# Antibody changes against a BON domain-containing protein, candidate by candidate

The target is a BON domain-containing protein from Caldilineaceae.

Target sequence: MNILPRKANYADAKIEAVAQQALATDPMIADPATFTISSRKGVIHIEGTVHRDEEQQRIETVVIAALQHMGLKYDRVANDLRVIHLAGTP

Starting antibody Fv, heavy chain and light chain, each numbered sequentially: VH: EVQLVQSGGGLVQPGRSLRLSCTASGFTFSYYAMSWVRQAPGKGLEWVGFIEEKDEGYTTEYAASVKGRFTISRDDSKSIAYLQMNSLKTEDTAVYYCTRNLRKSAYWGQGTLVTVSS VL: DVVMTQSPLSLPVTPGEPASISCRSSQSNEDSDGVNYLDWYLQKPGQSPQLLIYLTEIRASGVPDRFSGSGSGTDFTLKISRVEAEDVGVYYCMQSDQDGISTFGPGTKVDIK

Predicted structure:
Amino acid sequence: MNILPRKANYADAKIEAVAQQALATDPMIADPATFTISSRKGVIHIEGTVHRDEEQQRIETVVIAALQHMGLKYDRVANDLRVIHLAGTP
Amino acid sequence: EVQLVQSGGGLVQPGRSLRLSCTASGFTFSYYAMSWVRQAPGKGLEWVGFIEEKDEGYTTEYAASVKGRFTISRDDSKSIAYLQMNSLKTEDTAVYYCTRNLRKSAYWGQGTLVTVSS
Amino acid sequence: DVVMTQSPLSLPVTPGEPASISCRSSQSNEDSDGVNYLDWYLQKPGQSPQLLIYLTEIRASGVPDRFSGSGSGTDFTLKISRVEAEDVGVYYCMQSDQDGISTFGPGTKVDIK
């Protein structure tokens, strides 16, 4: 059994661009410019504000799906989106 | 909003020690590496070092000019990064900035002046 | 150890005119994917530094489109298409490796003449 190599460099710039493009083209995300996506050593930080818990999860899912589709290696997602519920919203 | 609020500066004599603090709010502190950058009066920016986030094992790296004398640490439960400066020299006189992930979503503290003088 | 240089070190400008700042590194900034880890910061008088450009050419959030970055390998350029009074300050390029170890250039002071 081969010993896996030490953690390699990640294509952070490409990871970031693919993630940003996927969010920009997703029809369920109304204003992707309000989110900041950054990748550092394959850790994908997602920041911004959403108003429902399912939006928080959808953004992460869209990013992961896009990276998997492109065959891009990443380490993990650090989802730091803040959910701020508007009055009367679930 | 992301904020980094610094404290702990002052005037000290050469050979003494000083600890700087950087208190974070508005983000999940344990998700991010923290860096220190300094600026001698009238001079340019100089990278001092960083401490990695929790999931990267809190590893540190230092500029050659401070290695062995400075120690970077953090307390994620309090959202504070620290710069312990030992064996201070006059050439360590500078405004010290803390910053988050230096390279990209860089948020900077307001700076803390450290003066090392006889 | 990476050595960064900038040219010019002092740049007097007339509002409305273009400005250009050069940055050079002693080692290539490209990683294995051809990406250049070169950033630009502005420090306005009396303020902490602020990010302008990252990854050579990408404007940070809120940065006006009159700022642009270009370059590859060891040679990089920041351009301001039309300088405004609020653009005065010191501009630093910064090289980073993937581990976050970073080196600043010496800075270019931009002043209104």

Every structure and every outcome below comes from a model's prediction; nothing here has been measured in a lab, so whether any of these designs really binds is unknown.

## 1. Heavy-chain Y32F/E53P

The first candidate changes heavy-chain Y32 to phenylalanine and heavy-chain E53 to proline, and the result is a large predicted loss against the incumbent, which is still the starting design. In the incumbent, Y32 in CDR-H1 lies against target H45, E47 and D80 and hydrogen-bonds to E47 and D80. E53 in CDR-H2 forms salt bridges with target R40 and R76. F32 keeps the ring but loses the hydroxyl, and P53 has no charge to offer the arginines. The model no longer settles on a reliable placement, so no new contacts can be read. Losing polar and charged partners together probably hurts, but the pair can't be separated here. The incumbent stays.

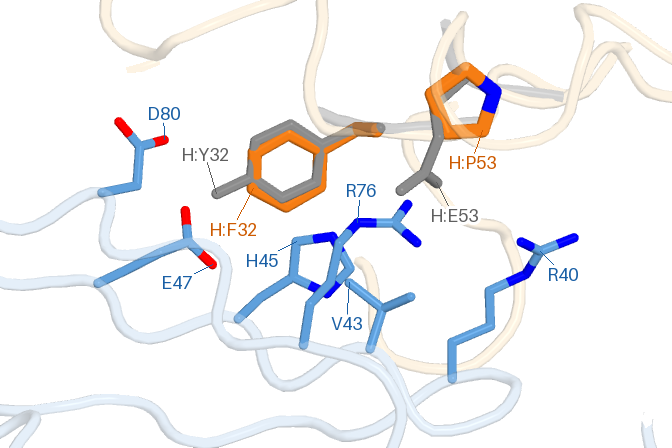
Close-up of heavy-chain Y32F/E53P laid onto the earlier design's pose, with old side chains in gray, new ones in orange, and target residues including H45, E47, R76 and D80 in blue. Here and below, any dashes link polar atoms that lie close in one sampled model; the text counts only contacts that most of the models share.

## 2. Heavy-chain F27V

Heavy-chain F27, at the start of CDR-H1, becomes valine. This is a large predicted loss, and the incumbent is kept. F27 only grazes target D80 and R82, so the direct contacts don't explain such a big effect. The model can't place the V27 version dependably either. One possible inference is that the larger aromatic side chain matters more for supporting the binder's own loop than for touching the target.

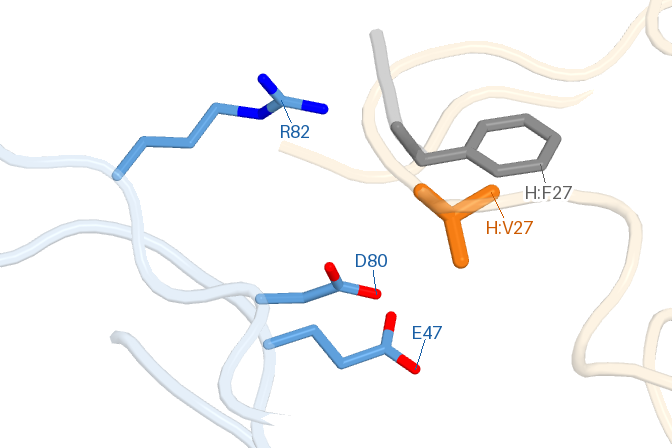
Close-up of heavy-chain F27V with target residues E47, D80 and R82.

## 3. Heavy-chain Y32R

Here heavy-chain Y32 changes alone, to arginine. Again there is a large predicted loss, and the design to beat remains the starting one. On paper the change has some appeal: Y32 sits beside target E47 and D80, both acidic, and arginine is positively charged. But the tyrosine also packs on H45, E47 and D80 with its ring, and arginine has no ring. The complex is not predicted with any certainty, so R32's contacts are unknown. The likely reading is that opposite charge does not make up for the lost aromatic surface.

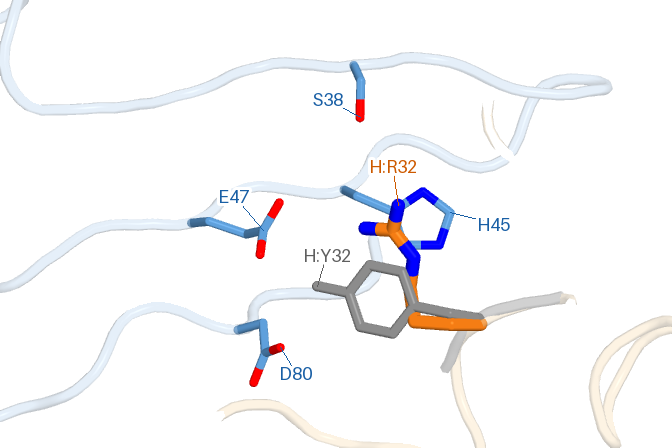
Close-up of heavy-chain Y32R laid onto the earlier design's pose, with target residues S38, H45, E47 and D80.

## 4. Heavy-chain R103Q with light-chain D33S

This candidate pairs heavy-chain R103Q, in CDR-H3, with light-chain D33S, in CDR-L1. The outcome is a large predicted loss, so neither change is carried forward. Both original residues sit at the edge of things: R103 has slight contact with target D12, and D33 has slight contact with target Y10 and A11. Each change swaps a charged side chain for a neutral polar one. Contacts this light don't account for the size of the drop, the new pose is too uncertain to help, and nothing shows which change matters more.

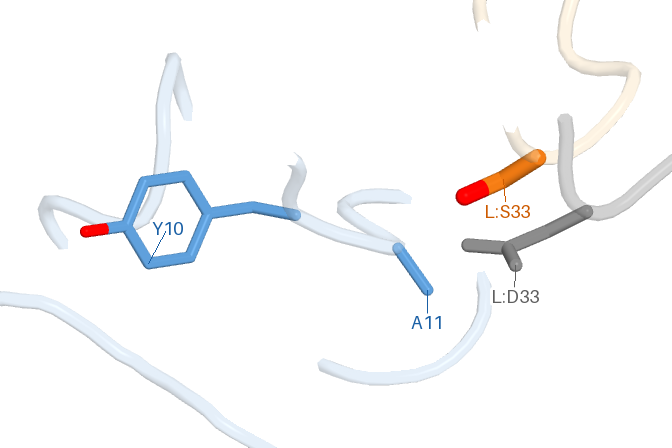
Close-up of light-chain D33S with target residues Y10 and A11.

## 5. Heavy-chain G26D/D55A

Heavy-chain G26 becomes aspartate and heavy-chain D55 becomes alanine. Together they bring a predicted gain, and this candidate becomes the new incumbent, carrying both changes. At the edge of CDR-H1, D26 touches target R82 only lightly, much as G26 did. In CDR-H2, D55 made a salt bridge with target R76 and packed on it; A55 keeps the packing and drops the salt bridge. R76 still has two acidic heavy-chain partners, E53 and E56, which may be why giving up a third costs little. The credit can't be divided between the two changes.

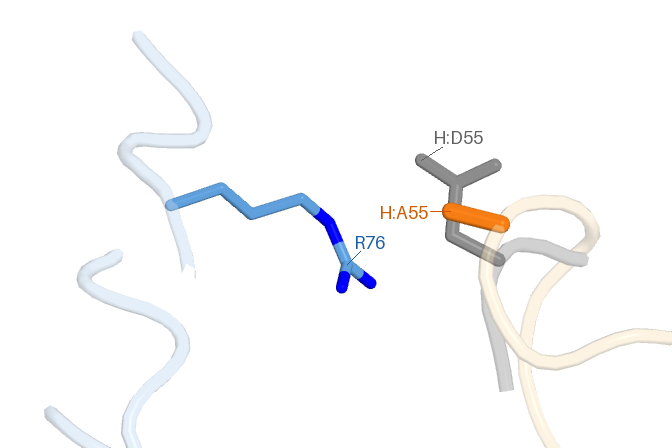
Close-up of heavy-chain D55A with target residue R76.

## 6. Heavy-chain L102I/S105N

Two CDR-H3 residues change: heavy-chain L102 to isoleucine and heavy-chain S105 to asparagine. There is no real predicted change, and the incumbent stays. I102 packs on target S38 and H45 just as L102 did, which fits two greasy side chains of similar size. S105 gives up its hydrogen bond to target E47, and N105 finds no lasting partner. Elsewhere, heavy-chain R103 now packs on R40, K104 hydrogen-bonds to S38 and light-chain V35 packs on A13, while light-chain Y54 loses its hydrogen bond to E16. These gains and losses may roughly cancel.

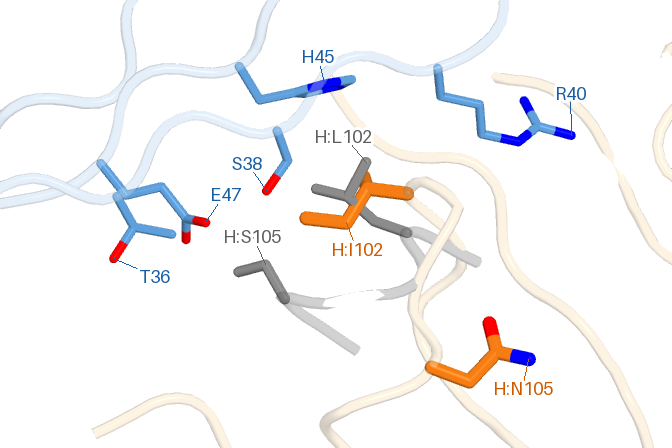
Close-up of heavy-chain L102I/S105N with target residues T36, S38, R40, H45 and E47.

## 7. Heavy-chain E56G

Heavy-chain E56, in CDR-H2, is cut back to glycine, for a plain predicted loss. The change is dropped. In the incumbent, E56 has a salt bridge with target R76 but also sits near D75, which carries the same negative charge. G56 relieves that repulsion but merely brushes R76, and heavy-chain K104 also loses its salt bridge with E16. The attraction to R76 seems to be worth more than the discomfort near D75.

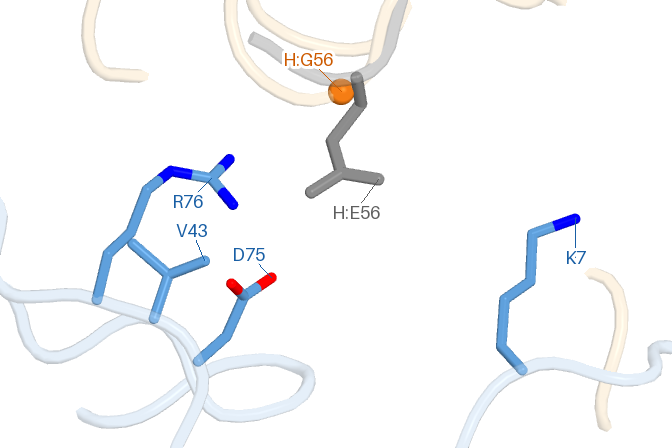
Close-up of heavy-chain E56G with target residues K7, V43, D75 and R76.

## 8. Heavy-chain R100K

Heavy-chain R100, in CDR-H3, becomes lysine, which keeps the positive charge. Even so, it is a large predicted loss, and the incumbent holds. R100 makes a salt bridge with target E47. Lysine could in principle do the same, but the model gives no dependable pose to show whether it does. Arginine's larger charged group can form more hydrogen bonds than lysine's, so positive charge alone may not be enough here.

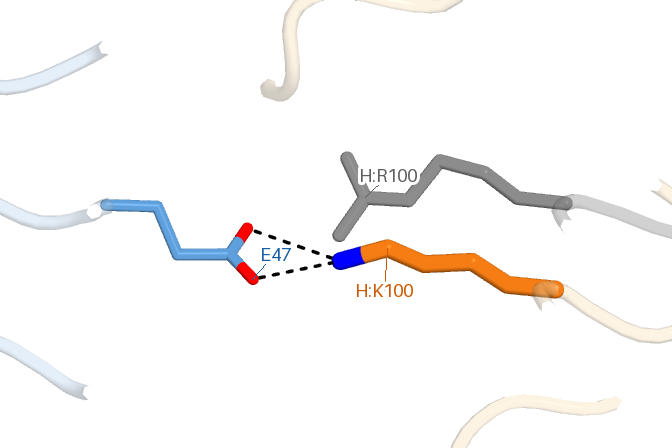
Close-up of heavy-chain R100K with target residue E47.

## 9. Heavy-chain L102S/K104N

Heavy-chain L102 becomes serine and heavy-chain K104 becomes asparagine, both in CDR-H3. The pair gives a large predicted loss and goes no further. L102 packs on target S38 and H45. K104 packs on E16 and S38, has a salt bridge with E16, and its side chain hydrogen-bonds to the backbone of I37. The changes remove a greasy side chain and a positive charge at once, a plausible reason for the drop, though the two effects can't be told apart. The predicted placement is too unsure to show what replaces those contacts.

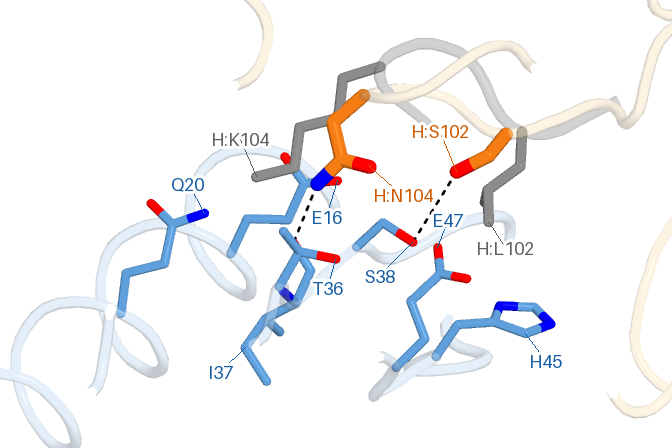
Close-up of heavy-chain L102S/K104N with target residues including E16, I37, S38 and H45.

## 10. Heavy-chain Y32E/S105T

Heavy-chain Y32 becomes glutamate while heavy-chain S105 becomes threonine. That means another large predicted loss, with the incumbent unchanged. Y32 packs on target H45, E47 and D80 and hydrogen-bonds to the two acids; S105 hydrogen-bonds to E47. Glutamate would put a negative charge beside two others, so repulsion is a likely contributor. T105 is a milder swap that keeps a hydroxyl, but its share isn't isolated, and no trustworthy pose emerges.

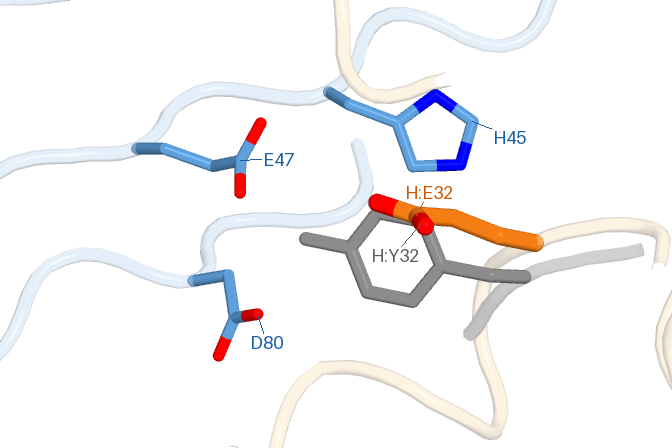
Close-up of heavy-chain Y32E laid onto the earlier design's pose, with target residues H45, E47 and D80.

## 11. Light-chain Y37W

Light-chain Y37, in CDR-L1, becomes tryptophan, and a large predicted loss follows. The incumbent is retained. Y37 has only a glancing contact with target Y10, and W37 has an equally slight one with D12. One aromatic replaces another, larger one, and neither does much at the interface. The contacts simply don't explain this result.

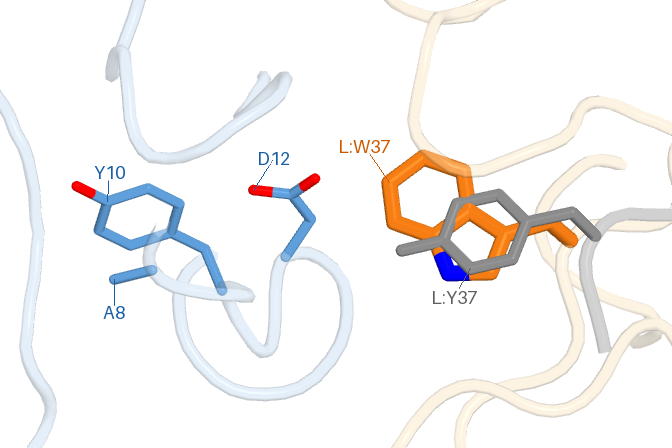
Close-up of light-chain Y37W with target residues A8, Y10 and D12.

## 12. Heavy-chain A55S with light-chain E57D

Heavy-chain A55, introduced in candidate 5, becomes serine, and light-chain E57, in CDR-L2, becomes aspartate. This too is a large predicted loss, so A55 and E57 remain. A55 packs on target R76, while E57 has no lasting contact with the target. Both changes are small, and the model's placement of the complex is unreliable. Nothing in the contacts explains the size of the effect or says which change is responsible.

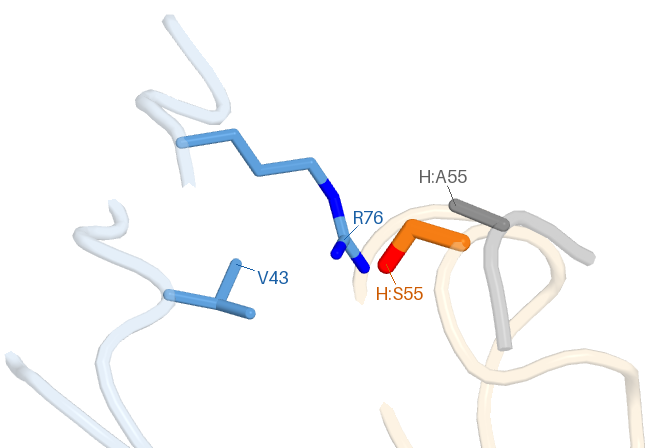
Close-up of heavy-chain A55S laid onto the earlier design's pose, with target residues V43 and R76.

## 13. Heavy-chain E56Y

Heavy-chain E56 is tested again, this time as tyrosine. The prediction is a large loss, and E56 stays. Y56 does find contacts: it packs on target K41 and V43, and its side chain hydrogen-bonds to the backbone of K41. But the pose shifts. E56's salt bridge with R76 is gone, heavy-chain E53 loses its own salt bridge with R76, and light-chain Y54 loses its hydrogen bond to E16. New aromatic contacts apparently don't repay the lost acidic pairing with R76, in line with the glycine result at this position.

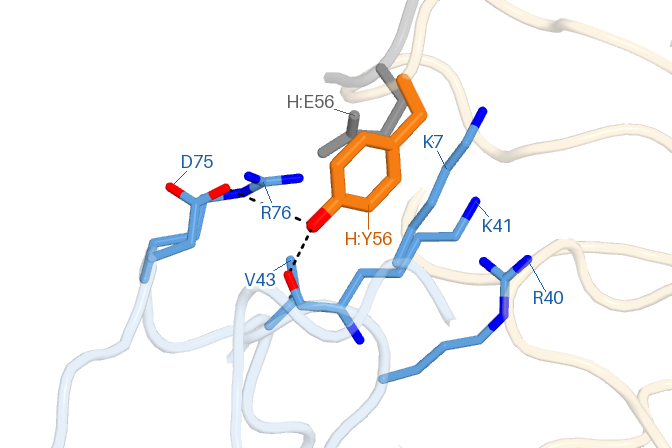
Close-up of heavy-chain E56Y with target residues including K41, V43, D75 and R76.

## 14. Light-chain D33I

Light-chain D33, in CDR-L1, becomes isoleucine, giving a predicted loss, and the incumbent remains. D33 packs on target N9; I33 packs on N9, Y10 and A11, so it touches more of the target than before. The one recorded cost is distant: heavy-chain K104 no longer packs on S38. That hardly explains the outcome, and it is a useful reminder that more contact at one residue need not mean a better predicted design.

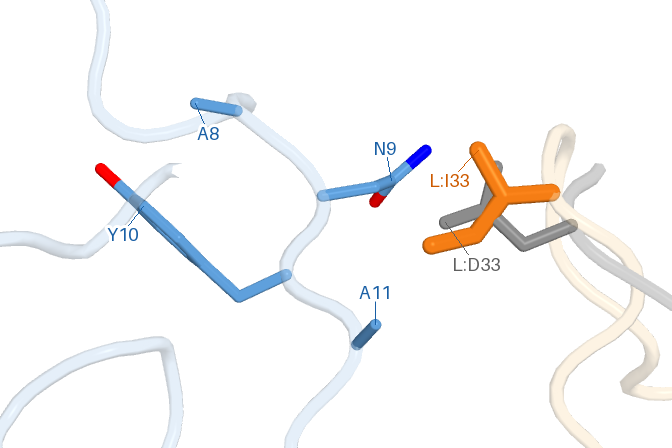
Close-up of light-chain D33I with target residues A8, N9, Y10 and A11.

## 15. Heavy-chain L102Y

Heavy-chain L102 becomes tyrosine, and the result is a predicted loss; leucine is kept. L102 packs on target S38 and H45. Y102 still packs on H45 but trades S38 for R40. Nearby, heavy-chain K104 loses both its salt bridge with E16 and its side chain's hydrogen bond to the backbone of I37. The bulkier ring may be crowding out an arrangement that leucine allows.

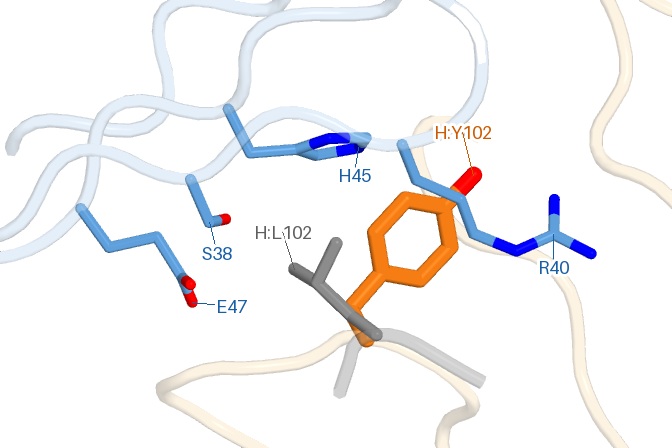
Close-up of heavy-chain L102Y with target residues S38, R40, H45 and E47.

## 16. Heavy-chain E52Q/E53Q

Two neighboring CDR-H2 glutamates, heavy-chain E52 and E53, both become glutamine. A large predicted loss results, and both glutamates stay. E52 forms salt bridges with target R40 and K41, and E53 forms one with R76. Glutamine is close to glutamate in size but has no charge, so the likely cause is the loss of charge pairing with this basic patch. The new pose is too doubtful to read, and the two positions aren't tested separately.

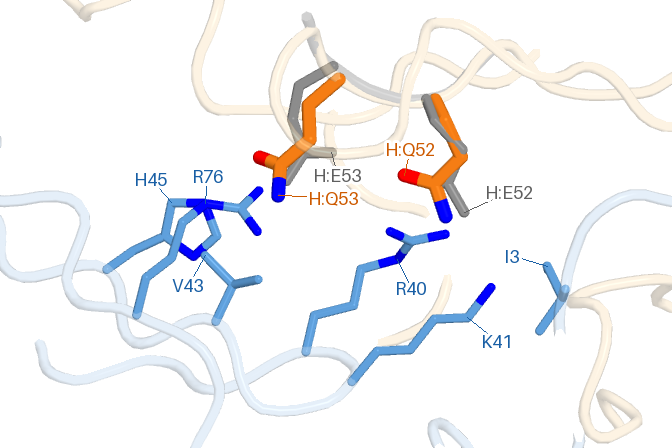
Close-up of heavy-chain E52Q/E53Q laid onto the earlier design's pose, with target residues including R40, K41 and R76.

## 17. Light-chain Q98Y

Light-chain Q98, in CDR-L3, becomes tyrosine. The change brings a predicted gain and is carried forward, making this the new incumbent. Q98 has no lasting contact with the target. Y98 packs on target N9, Y10 and K41, and its side chain hydrogen-bonds to the backbone of Y10. Light-chain D99 also gains a backbone hydrogen bond to K41, and light-chain V35 now packs on A13, while light-chain Y54 loses its hydrogen bond to E16. An aromatic side chain with a hydroxyl probably suits this spot because it can both pack and hydrogen-bond.

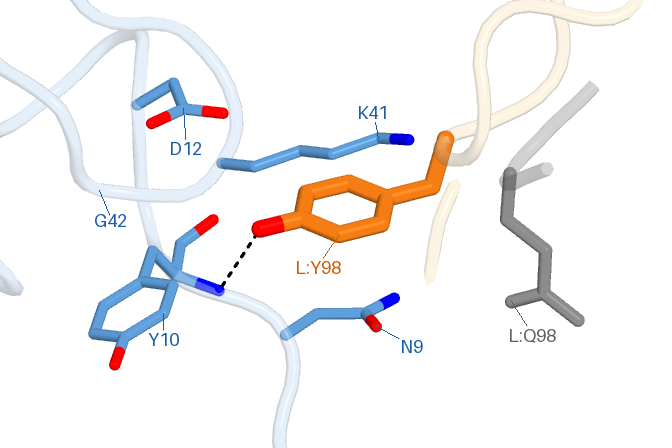
Close-up of light-chain Q98Y, with the old binder laid onto the new pose and target residues N9, Y10, D12, K41 and G42.

## 18. Heavy-chain R100Y with light-chain V35L

The last candidate changes heavy-chain R100 to tyrosine and light-chain V35 to leucine. It is a large predicted loss, so the incumbent from candidate 17 stands. R100 has its salt bridge with target E47, and V35 packs on target A13. Tyrosine can't supply the positive charge, a likely problem next to E47. Leucine is only slightly larger than valine, but its effect is not isolated, and the pose is again unreliable.

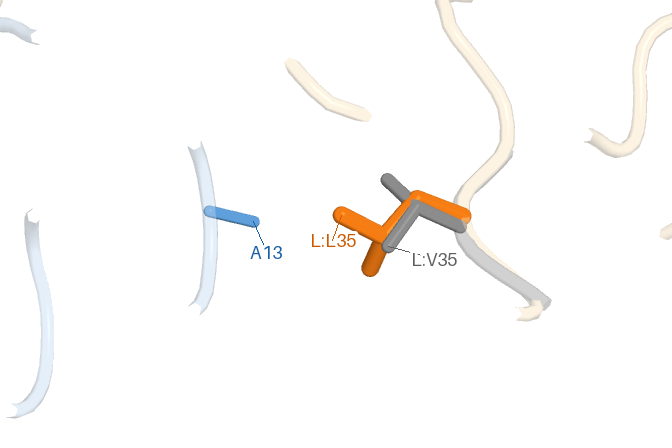
Close-up of light-chain V35L laid onto the earlier design's pose, with target residue A13.

## The final design

The overall best is candidate 17, which carries heavy-chain G26D and D55A plus light-chain Q98Y. Compared with the starting design, it is a large predicted gain.

Final antibody Fv, heavy chain and light chain: VH: EVQLVQSGGGLVQPGRSLRLSCTASDFTFSYYAMSWVRQAPGKGLEWVGFIEEKAEGYTTEYAASVKGRFTISRDDSKSIAYLQMNSLKTEDTAVYYCTRNLRKSAYWGQGTLVTVSS VL: DVVMTQSPLSLPVTPGEPASISCRSSQSNEDSDGVNYLDWYLQKPGQSPQLLIYLTEIRASGVPDRFSGSGSGTDFTLKISRVEAEDVGVYYCMQSDYDGISTFGPGTKVDIK

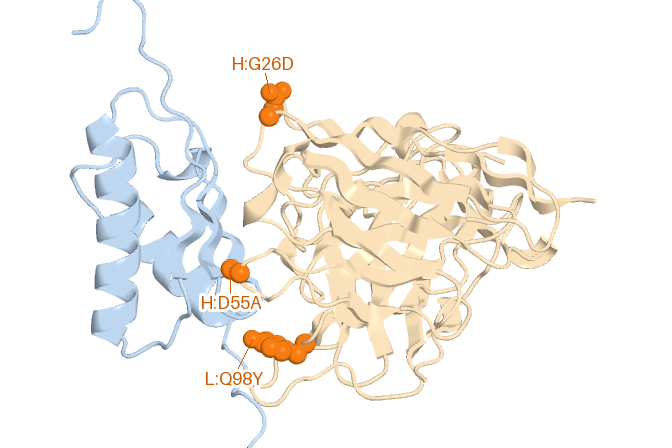
The whole final complex, with the target in pale blue, the binder in pale orange, and the side chains that differ from the start as orange spheres.

## What this target wants from a binder

The predictions favor matching charge to charge. Target R40, K41 and R76 call for acids in CDR-H2. Heavy-chain E56 has the clearest support, since glycine and tyrosine each lose on their own. E52 and E53 also look important, though they were neutralized only together. Not every acid is needed: D55A is part of a winning pair, while A55S appears in a losing one.

Around target E47 and D80, the predictions favor tyrosine at heavy-chain 32. Arginine loses there alone, and phenylalanine and glutamate lose in combinations. Heavy-chain 100 wants arginine specifically, since even lysine loses. At heavy-chain 102, a medium-sized greasy side chain suits S38 and H45: isoleucine holds level alongside S105N, tyrosine loses, and serine loses alongside K104N.

On the light chain, tyrosine at 98 is the clearest single improvement, reaching target N9, Y10 and K41. Heavy-chain F27 and light-chain Y37 and D33 are best left alone, even though their contacts don't explain why. What to avoid, then, is stripping the acids that face R40, K41 and R76, placing negative charge beside E47 and D80, and assuming that extra contact always helps.